Designing a nanobody against a DUF4440 domain-containing protein

The target was the DUF4440 domain-containing protein from Fistulina hepatica ATCC 64428.

Target sequence: MSSDAAAKWIHTYNDLMNKKDMEKLLEFGILENTVISFMNDEQHGKAAIIARWQENSQHFVSHTTEITHIDVVGKTAYAHGIGKAVLKVDPTNEIIGKSLAVFEFMDDKFELGVSKLVRLSIFTDTFDVFSKILAAKLKA

Starting nanobody, numbered sequentially along the chain: EVQLVESGGGLVQAGGSLRLFCAASGFTFRNDWMAWLRQAPGKRREWVALISGDGRTKYADSVKDRFTISRDNAKNTVSLQMNSLKPEDTAIYFCARQIRLSTLLWGQGTQVTVSS

Computed backbone of the complex, before any changes:
Amino acid sequence: MSSDAAAKWIHTYNDLMNKKDMEKLLEFGILENTVISFMNDEQHGKAAIIARWQENSQHFVSHTTEITHIDVVGKTAYAHGIGKAVLKVDPTNEIIGKSLAVFEFMDDKFELGVSKLVRLSIFTDTFDVFSKILAAKLKA
Amino acid sequence: EVQLVESGGGLVQAGGSLRLFCAASGFTFRNDWMAWLRQAPGKRREWVALISGDGRTKYADSVKDRFTISRDNAKNTVSLQMNSLKPEDTAIYFCARQIRLSTLLWGQGTQVTVSS
Repeated sequence: MSSDAAAKWIHTYNDLMNKKDMEKLLEFGILENTVISFMNDEQHGKAAIIARWQENSQHFVSHTTEITHIDVVGKTAYAHGIGKAVLKVDPTNEIIGKSLAVFEFMDDKFELGVSKLVRLSIFTDTFDVFSKILAAKLKA
Repeated sequence: EVQLVESGGGLVQAGGSLRLFCAASGFTFRNDWMAWLRQAPGKRREWVALISGDGRTKYADSVKDRFTISRDNAKNTVSLQMNSLKPEDTAIYFCARQIRLSTLLWGQGTQVTVSS
């Protein structure tokens, strides 16, 4: 029951992210003091989250995540996914990789548009993305 | 305050070896990407070697099989072992940390000069 509600919440959030609808995404799931981290890179609050999303998204032709499995423990959900990305610096190749997103909620109700995140932590293998962006930036 | 300090540069004859060190402070870089870059006189800065937080590496073609990047997360250090040095390897070498997807911070560098 609670895992079904959490899955619906997380799929809704992911759909907004894949559509790049940041305005609705922030209204749907983010508090003024929510922390989002990508590996060790933390963004505190809505303004920082928007700025970092804009900075990072500039490198991609496309970037989407398909959620494959969700586990729920109390107010925390662990979402496994497969990310698919196409970089502007390498637009004919698709990078595919596994990810884990840890959703920490303010409550355990998982109500759409009501329950919000205290923290979202994203873990993924950045090797191919980073190395390609750096190599293109610093070619002699 | 984040600081990267390179050391170990110097003059070496072609065919020789040199080991560079980078001391990092002001952060714990267990999961950070680290890199060595270099800039030869009159040339643009280029990447040399990359190391991920979990120890995976990538090398520029010009240094592959001659250079080895390594890290010691307990000491917050990154090293570059340079073997079979060529005059073309003469450059200022910079240690760098990835702080964002496309943003690096680098130190002041250490000079490596390879004489023939």

All structures and outcomes below were computed by a prediction model, and none was tested by experiment.

1. The first design made the change S52D in the binder's CDR2, where Ser52 only grazed target Phe127. The predicted consequence for binding was negligible, so the starting nanobody remained the reference, meaning the best design so far and the basis for the next. Asp52 rested against Phe127, but binder Trp33 lost its hydrogen bond to target Thr126, and binder Leu37 lost contact with target Leu138. The gain and losses may have cancelled.

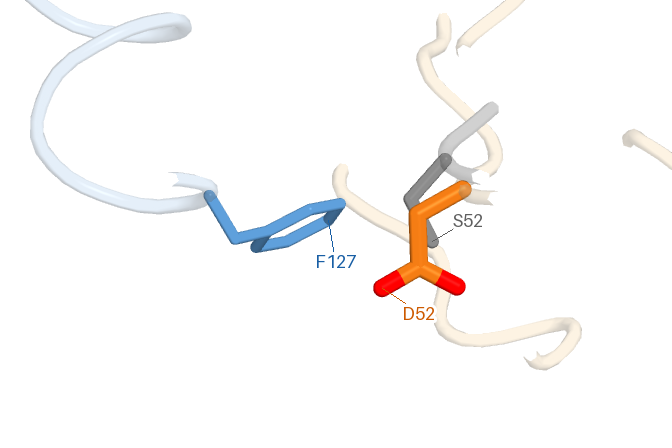
S52D is shown beside target Phe127, with the old side chain gray, the new one orange and the target blue. Only one of the repeated predictions is pictured each time, with dashes for its possible hydrogen bonds; the discussion ignores those that don't recur across predictions.

2. N31G removed a CDR1 side chain that lay at the edge of contact with target Asn40. What this did to predicted binding was leave it about as it was, and the change was not kept. Gly31 remained marginal to Asn40, suggesting that the original side chain contributed little.

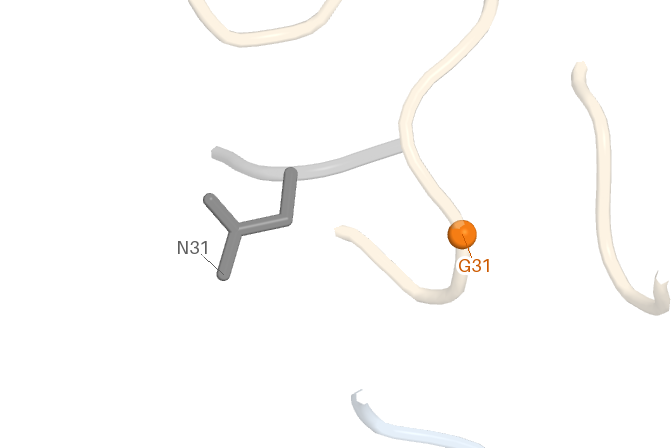
N31G is shown with the old binder laid onto the new pose and no target residue near enough to draw.

3. N31S replaced the same peripheral asparagine with serine. With this change on the binder, predicted binding was level with the reference, which stayed in place. Ser31 formed a hydrogen bond to target Asn40. Such a bond may bring little net benefit when both partners could otherwise bond to water.

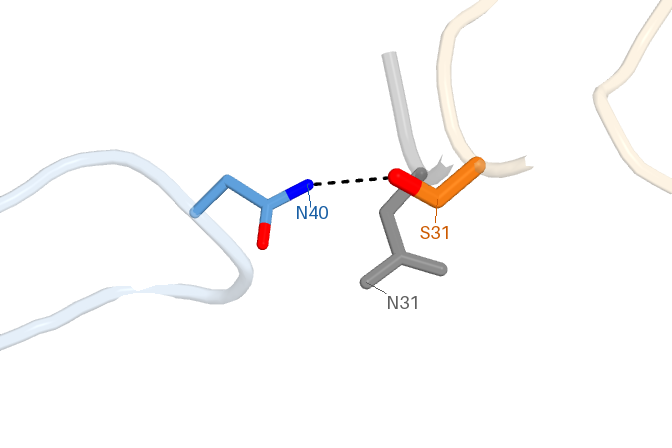
N31S is shown with target Asn40.

4. S102H altered CDR3, where Ser102 touched and hydrogen-bonded to target His59 while its backbone bonded to target Lys137. The binder bearing S102H was predicted to hold the target less well than the reference and was set aside. His102 kept the backbone bond and still touched His59, but its side chain now bonded to target Glu55 instead. The larger ring may have fitted poorly beside these helical residues.

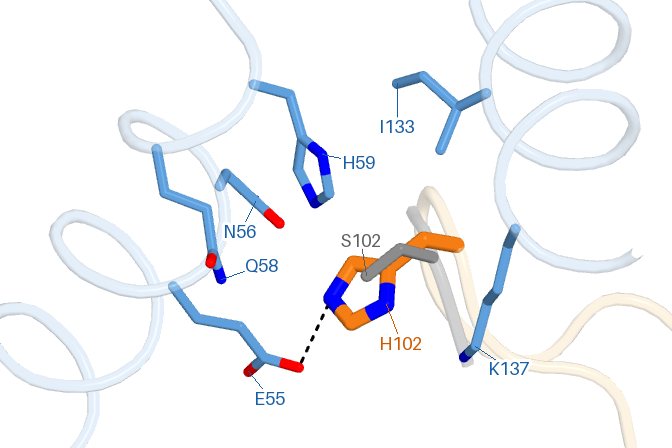
S102H is shown among target Glu55, Asn56, Gln58, His59, Ile133 and Lys137.

5. T57S took a methyl group from Thr57, a CDR2 residue that only brushed target Phe127. The modelled interaction was essentially undisturbed, and the reference stood. Ser57 had equally little contact with Phe127, so the methyl probably mattered little.

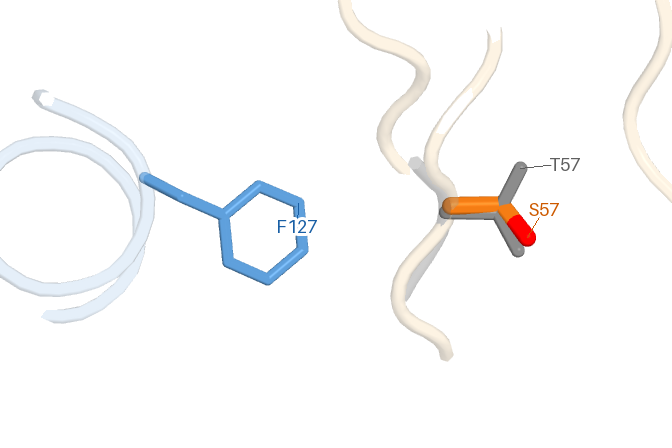
T57S is shown near target Phe127.

6. L50W enlarged Leu50 in CDR2, which lay against the helical target residues Ser131 and Leu134. Given this change, the model expected diminished binding, and leucine was retained. Trp50 kept both contacts and reached target Phe130. Neighbouring contacts shifted, with some gained, but binder Trp47 parted from target Ala135 and binder Ser102 no longer packed against target His59. The bulky indole may have disturbed a fit that leucine already satisfied.

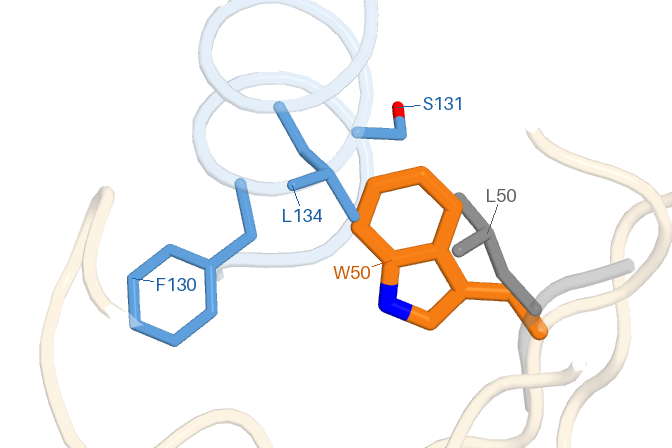
L50W is shown against target Phe130, Ser131 and Leu134.

7. This design combined L50N and K58T in CDR2 with R100L in CDR3. Leu50 had touched target Ser131 and Leu134, and Lys58 had also met Ser131. Arg100 had formed a salt bridge with target Glu55 while lying against the like-charged target Arg52. The predicted consequence for complex formation was a large loss, and the changes were discarded. The model could not place the binder reliably, so new contacts could not be read. Losing a hydrophobic contact and a salt bridge was a plausible cause, but no single change could be blamed.

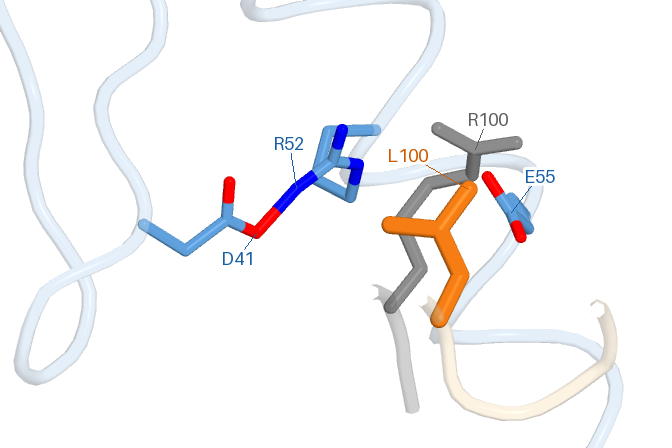
R100L is shown with target Asp41, Arg52 and Glu55.

8. L101K put a charge in CDR3, where Leu101 nestled among target Asn56, Phe60, Val129 and Ile133. What this did to predicted binding was weaken it, so leucine stayed. Lys101 hydrogen-bonded to Asn56 and touched target Phe130, but gave up Phe60, Val129 and Ile133. This largely nonpolar site probably compensated poorly for taking a charged group out of water.

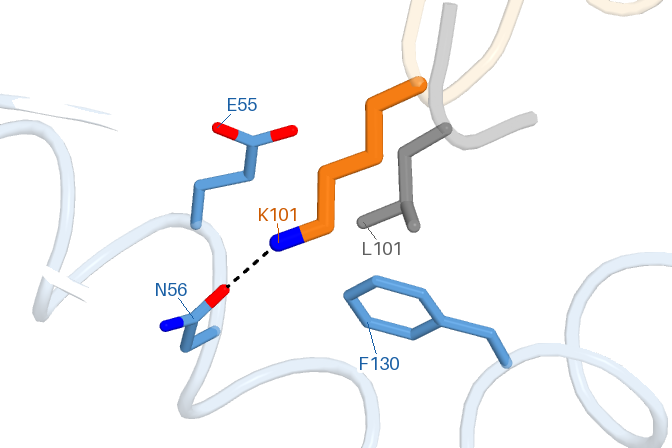
L101K is shown with target Glu55, Asn56 and Phe130, the old binder laid onto the new pose.

9. S52T added a methyl group to the CDR2 serine that skimmed target Phe127. With threonine on the binder, predicted binding fell below the reference, and the change was dropped. No dependable arrangement of the complex emerged to explain this. Since aspartate had been tolerated here, branching close to the backbone may have been the difficulty.

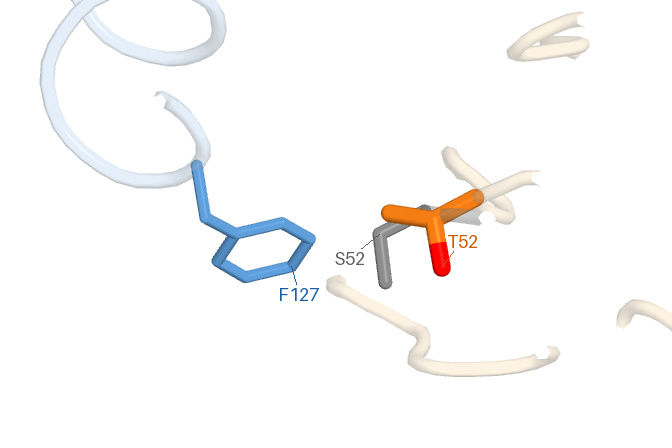
S52T is shown beside target Phe127.

10. R56F replaced a CDR2 arginine that formed a salt bridge with target Asp125 and leaned on target Phe127. The binder bearing R56F was expected to attach less well than the reference, so arginine was kept. Its position on the target was uncertain. Phenylalanine could not pair with the charge of Asp125, making the missing salt bridge a likely explanation.

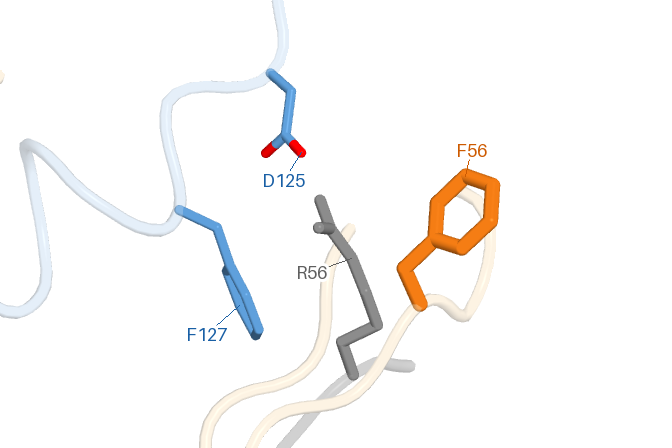
R56F is shown with target Asp125 and Phe127.

11. T103V exchanged a hydroxyl for a methyl in CDR3, where Thr103 made only glancing contact with target Glu55 and Lys137. The computed interaction was about as strong as before, and the reference was unchanged. Val103 was just as peripheral, which suggested that polarity mattered little here.

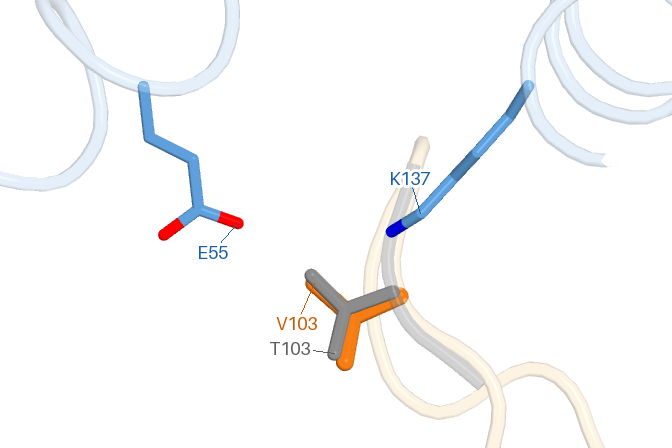
T103V is shown near target Glu55 and Lys137.

12. Q98H placed a ring in CDR3, where Gln98 lay against target Phe130. Given this change, the model expected roughly unaltered binding, and it was not adopted. His98 also touched Phe130, apparently serving as an equivalent surface.

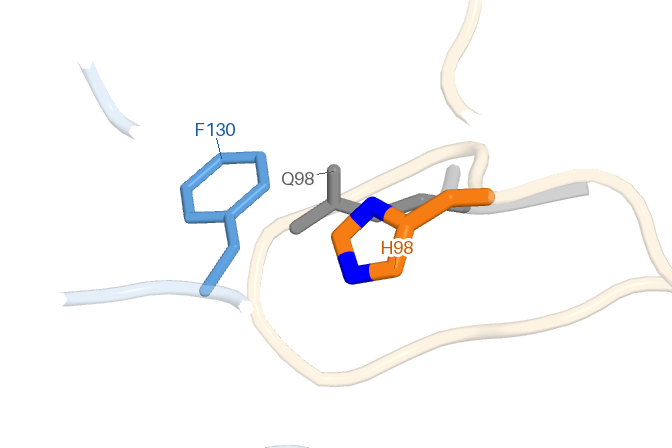
Q98H is shown against target Phe130.

13. R30I replaced a CDR1 arginine that had no consistent contact with the target. The predicted consequence for binding was a gain, and this design became the reference. Ile30 only just reached target Asn40, while binder Arg44 gained contact with target Ala140 and binder Lys58 hydrogen-bonded to target Ser131. That bond had also appeared with N31G, T103V and Q98H without benefit, so the contacts did not explain the result. An indirect effect on the shape of CDR1 was possible.

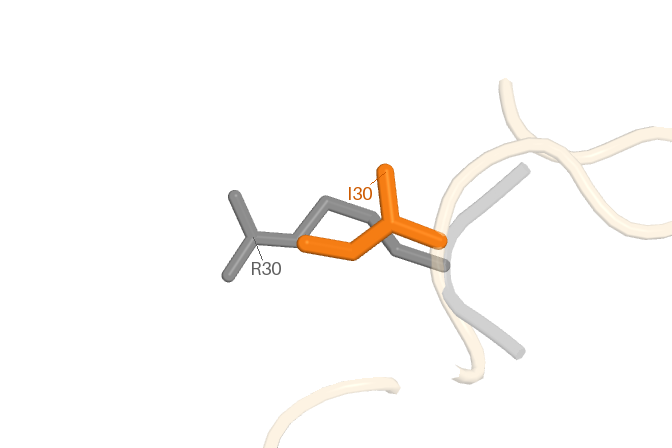
R30I is shown with no target residue close enough to draw.

14. W33N, made on top of R30I, shrank a CDR1 tryptophan that hydrogen-bonded to target Thr126 and packed against it, Phe127 and Phe130. What this did to predicted binding was strengthen it, and the change was carried forward. Asn33 kept the hydrogen bond and still touched both phenylalanines. Binder Leu50, Gln98 and Leu101 gained contacts with target Phe127, Met39 and Phe38, respectively. The smaller side chain may have let the surrounding loops settle closer.

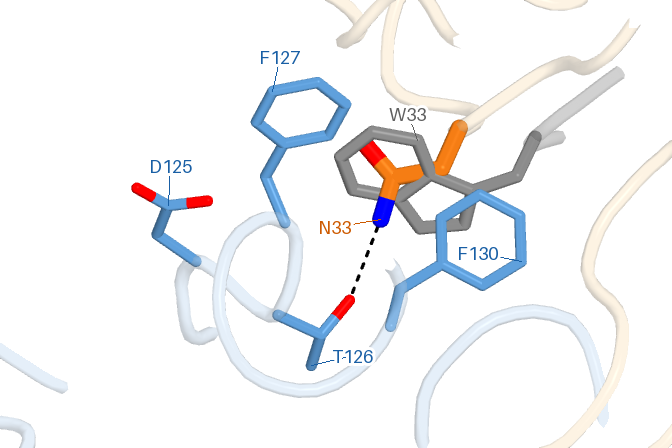
W33N is shown with target Asp125, Thr126, Phe127 and Phe130.

15. This design combined Q98N, L101I and S102G in CDR3. In the reference, Gln98 touched target Met39 and Phe130 and hydrogen-bonded to target Thr126 and, through backbone, Asn40. Leu101 lay against target Phe38, Met39, Asn56 and Phe60, and Ser102 bonded to target His59 and Lys137. With these changes, the modelled interaction was reinforced, and all were kept. Asn98 retained only Phe130, Ile101 exchanged Met39 for His59, and Gly102 preserved the backbone bond to Lys137. The loop may have fitted more comfortably despite losing hydrogen bonds, but no change could be credited alone.

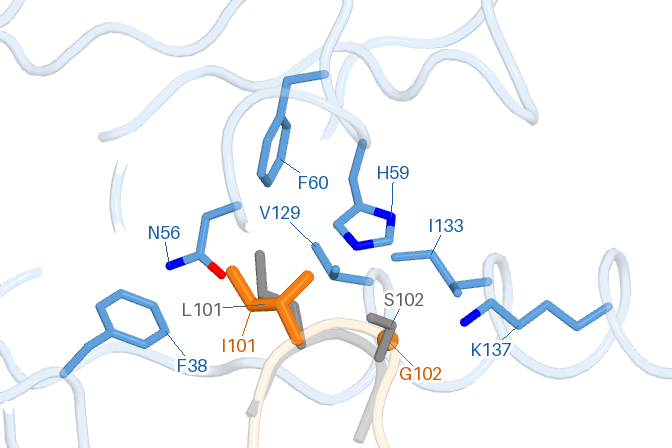
L101I and S102G are shown among target Phe38, Asn56, His59, Phe60, Val129, Ile133 and Lys137.

The best design overall carried R30I, W33N, Q98N, L101I and S102G. It was predicted to bind far better than the starting nanobody, and its interface was modelled with confidence.

Final sequence: EVQLVESGGGLVQAGGSLRLFCAASGFTFINDNMAWLRQAPGKRREWVALISGDGRTKYADSVKDRFTISRDNAKNTVSLQMNSLKPEDTAIYFCARNIRIGTLLWGQGTQVTVSS

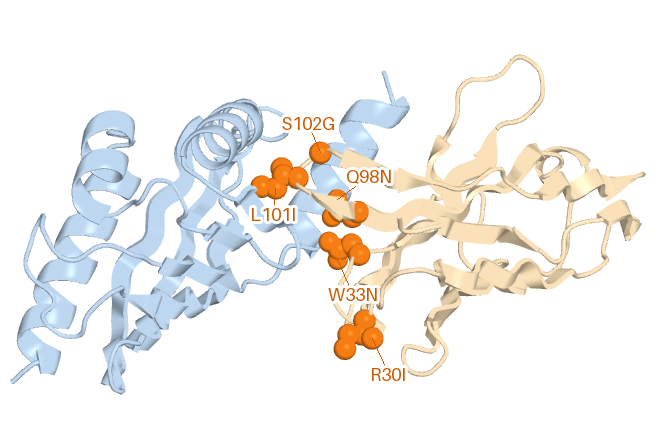
The whole final complex is shown with the target pale blue, the binder pale orange and the side chains that differ from the start as orange spheres.

The predictions favored a binder that covered the target's helical surface at Phe127, Phe130, Leu134 and Leu138 with hydrophobic side chains, supplied by binder Leu50 and Leu104 and the framework residues Leu37 and Trp47. They also favored an aliphatic residue at binder position 101, facing target Phe38 and Phe60.

Around this core, the favored design paired positive side chains with target acids: binder Arg56 with Asp125, Lys58 with Asp128, and Arg100 with Glu55. Of these, only Arg56 was changed alone. Binder Asn31 and Asp32 hydrogen-bonded to target Asn40, although position 31 had tolerated glycine and serine.

Elsewhere on the binder, the predictions preferred isoleucine to arginine at 30, and a compact asparagine to tryptophan at 33 for bonding to target Thr126. Asn98, Ile101 and Gly102 were favored as a set, with the backbone of 102 bonded to target Lys137. The changes to avoid, by these predictions, were tryptophan at 50, threonine at 52, phenylalanine at 56, lysine at 101, histidine at 102, and above all the combination of L50N, K58T and R100L.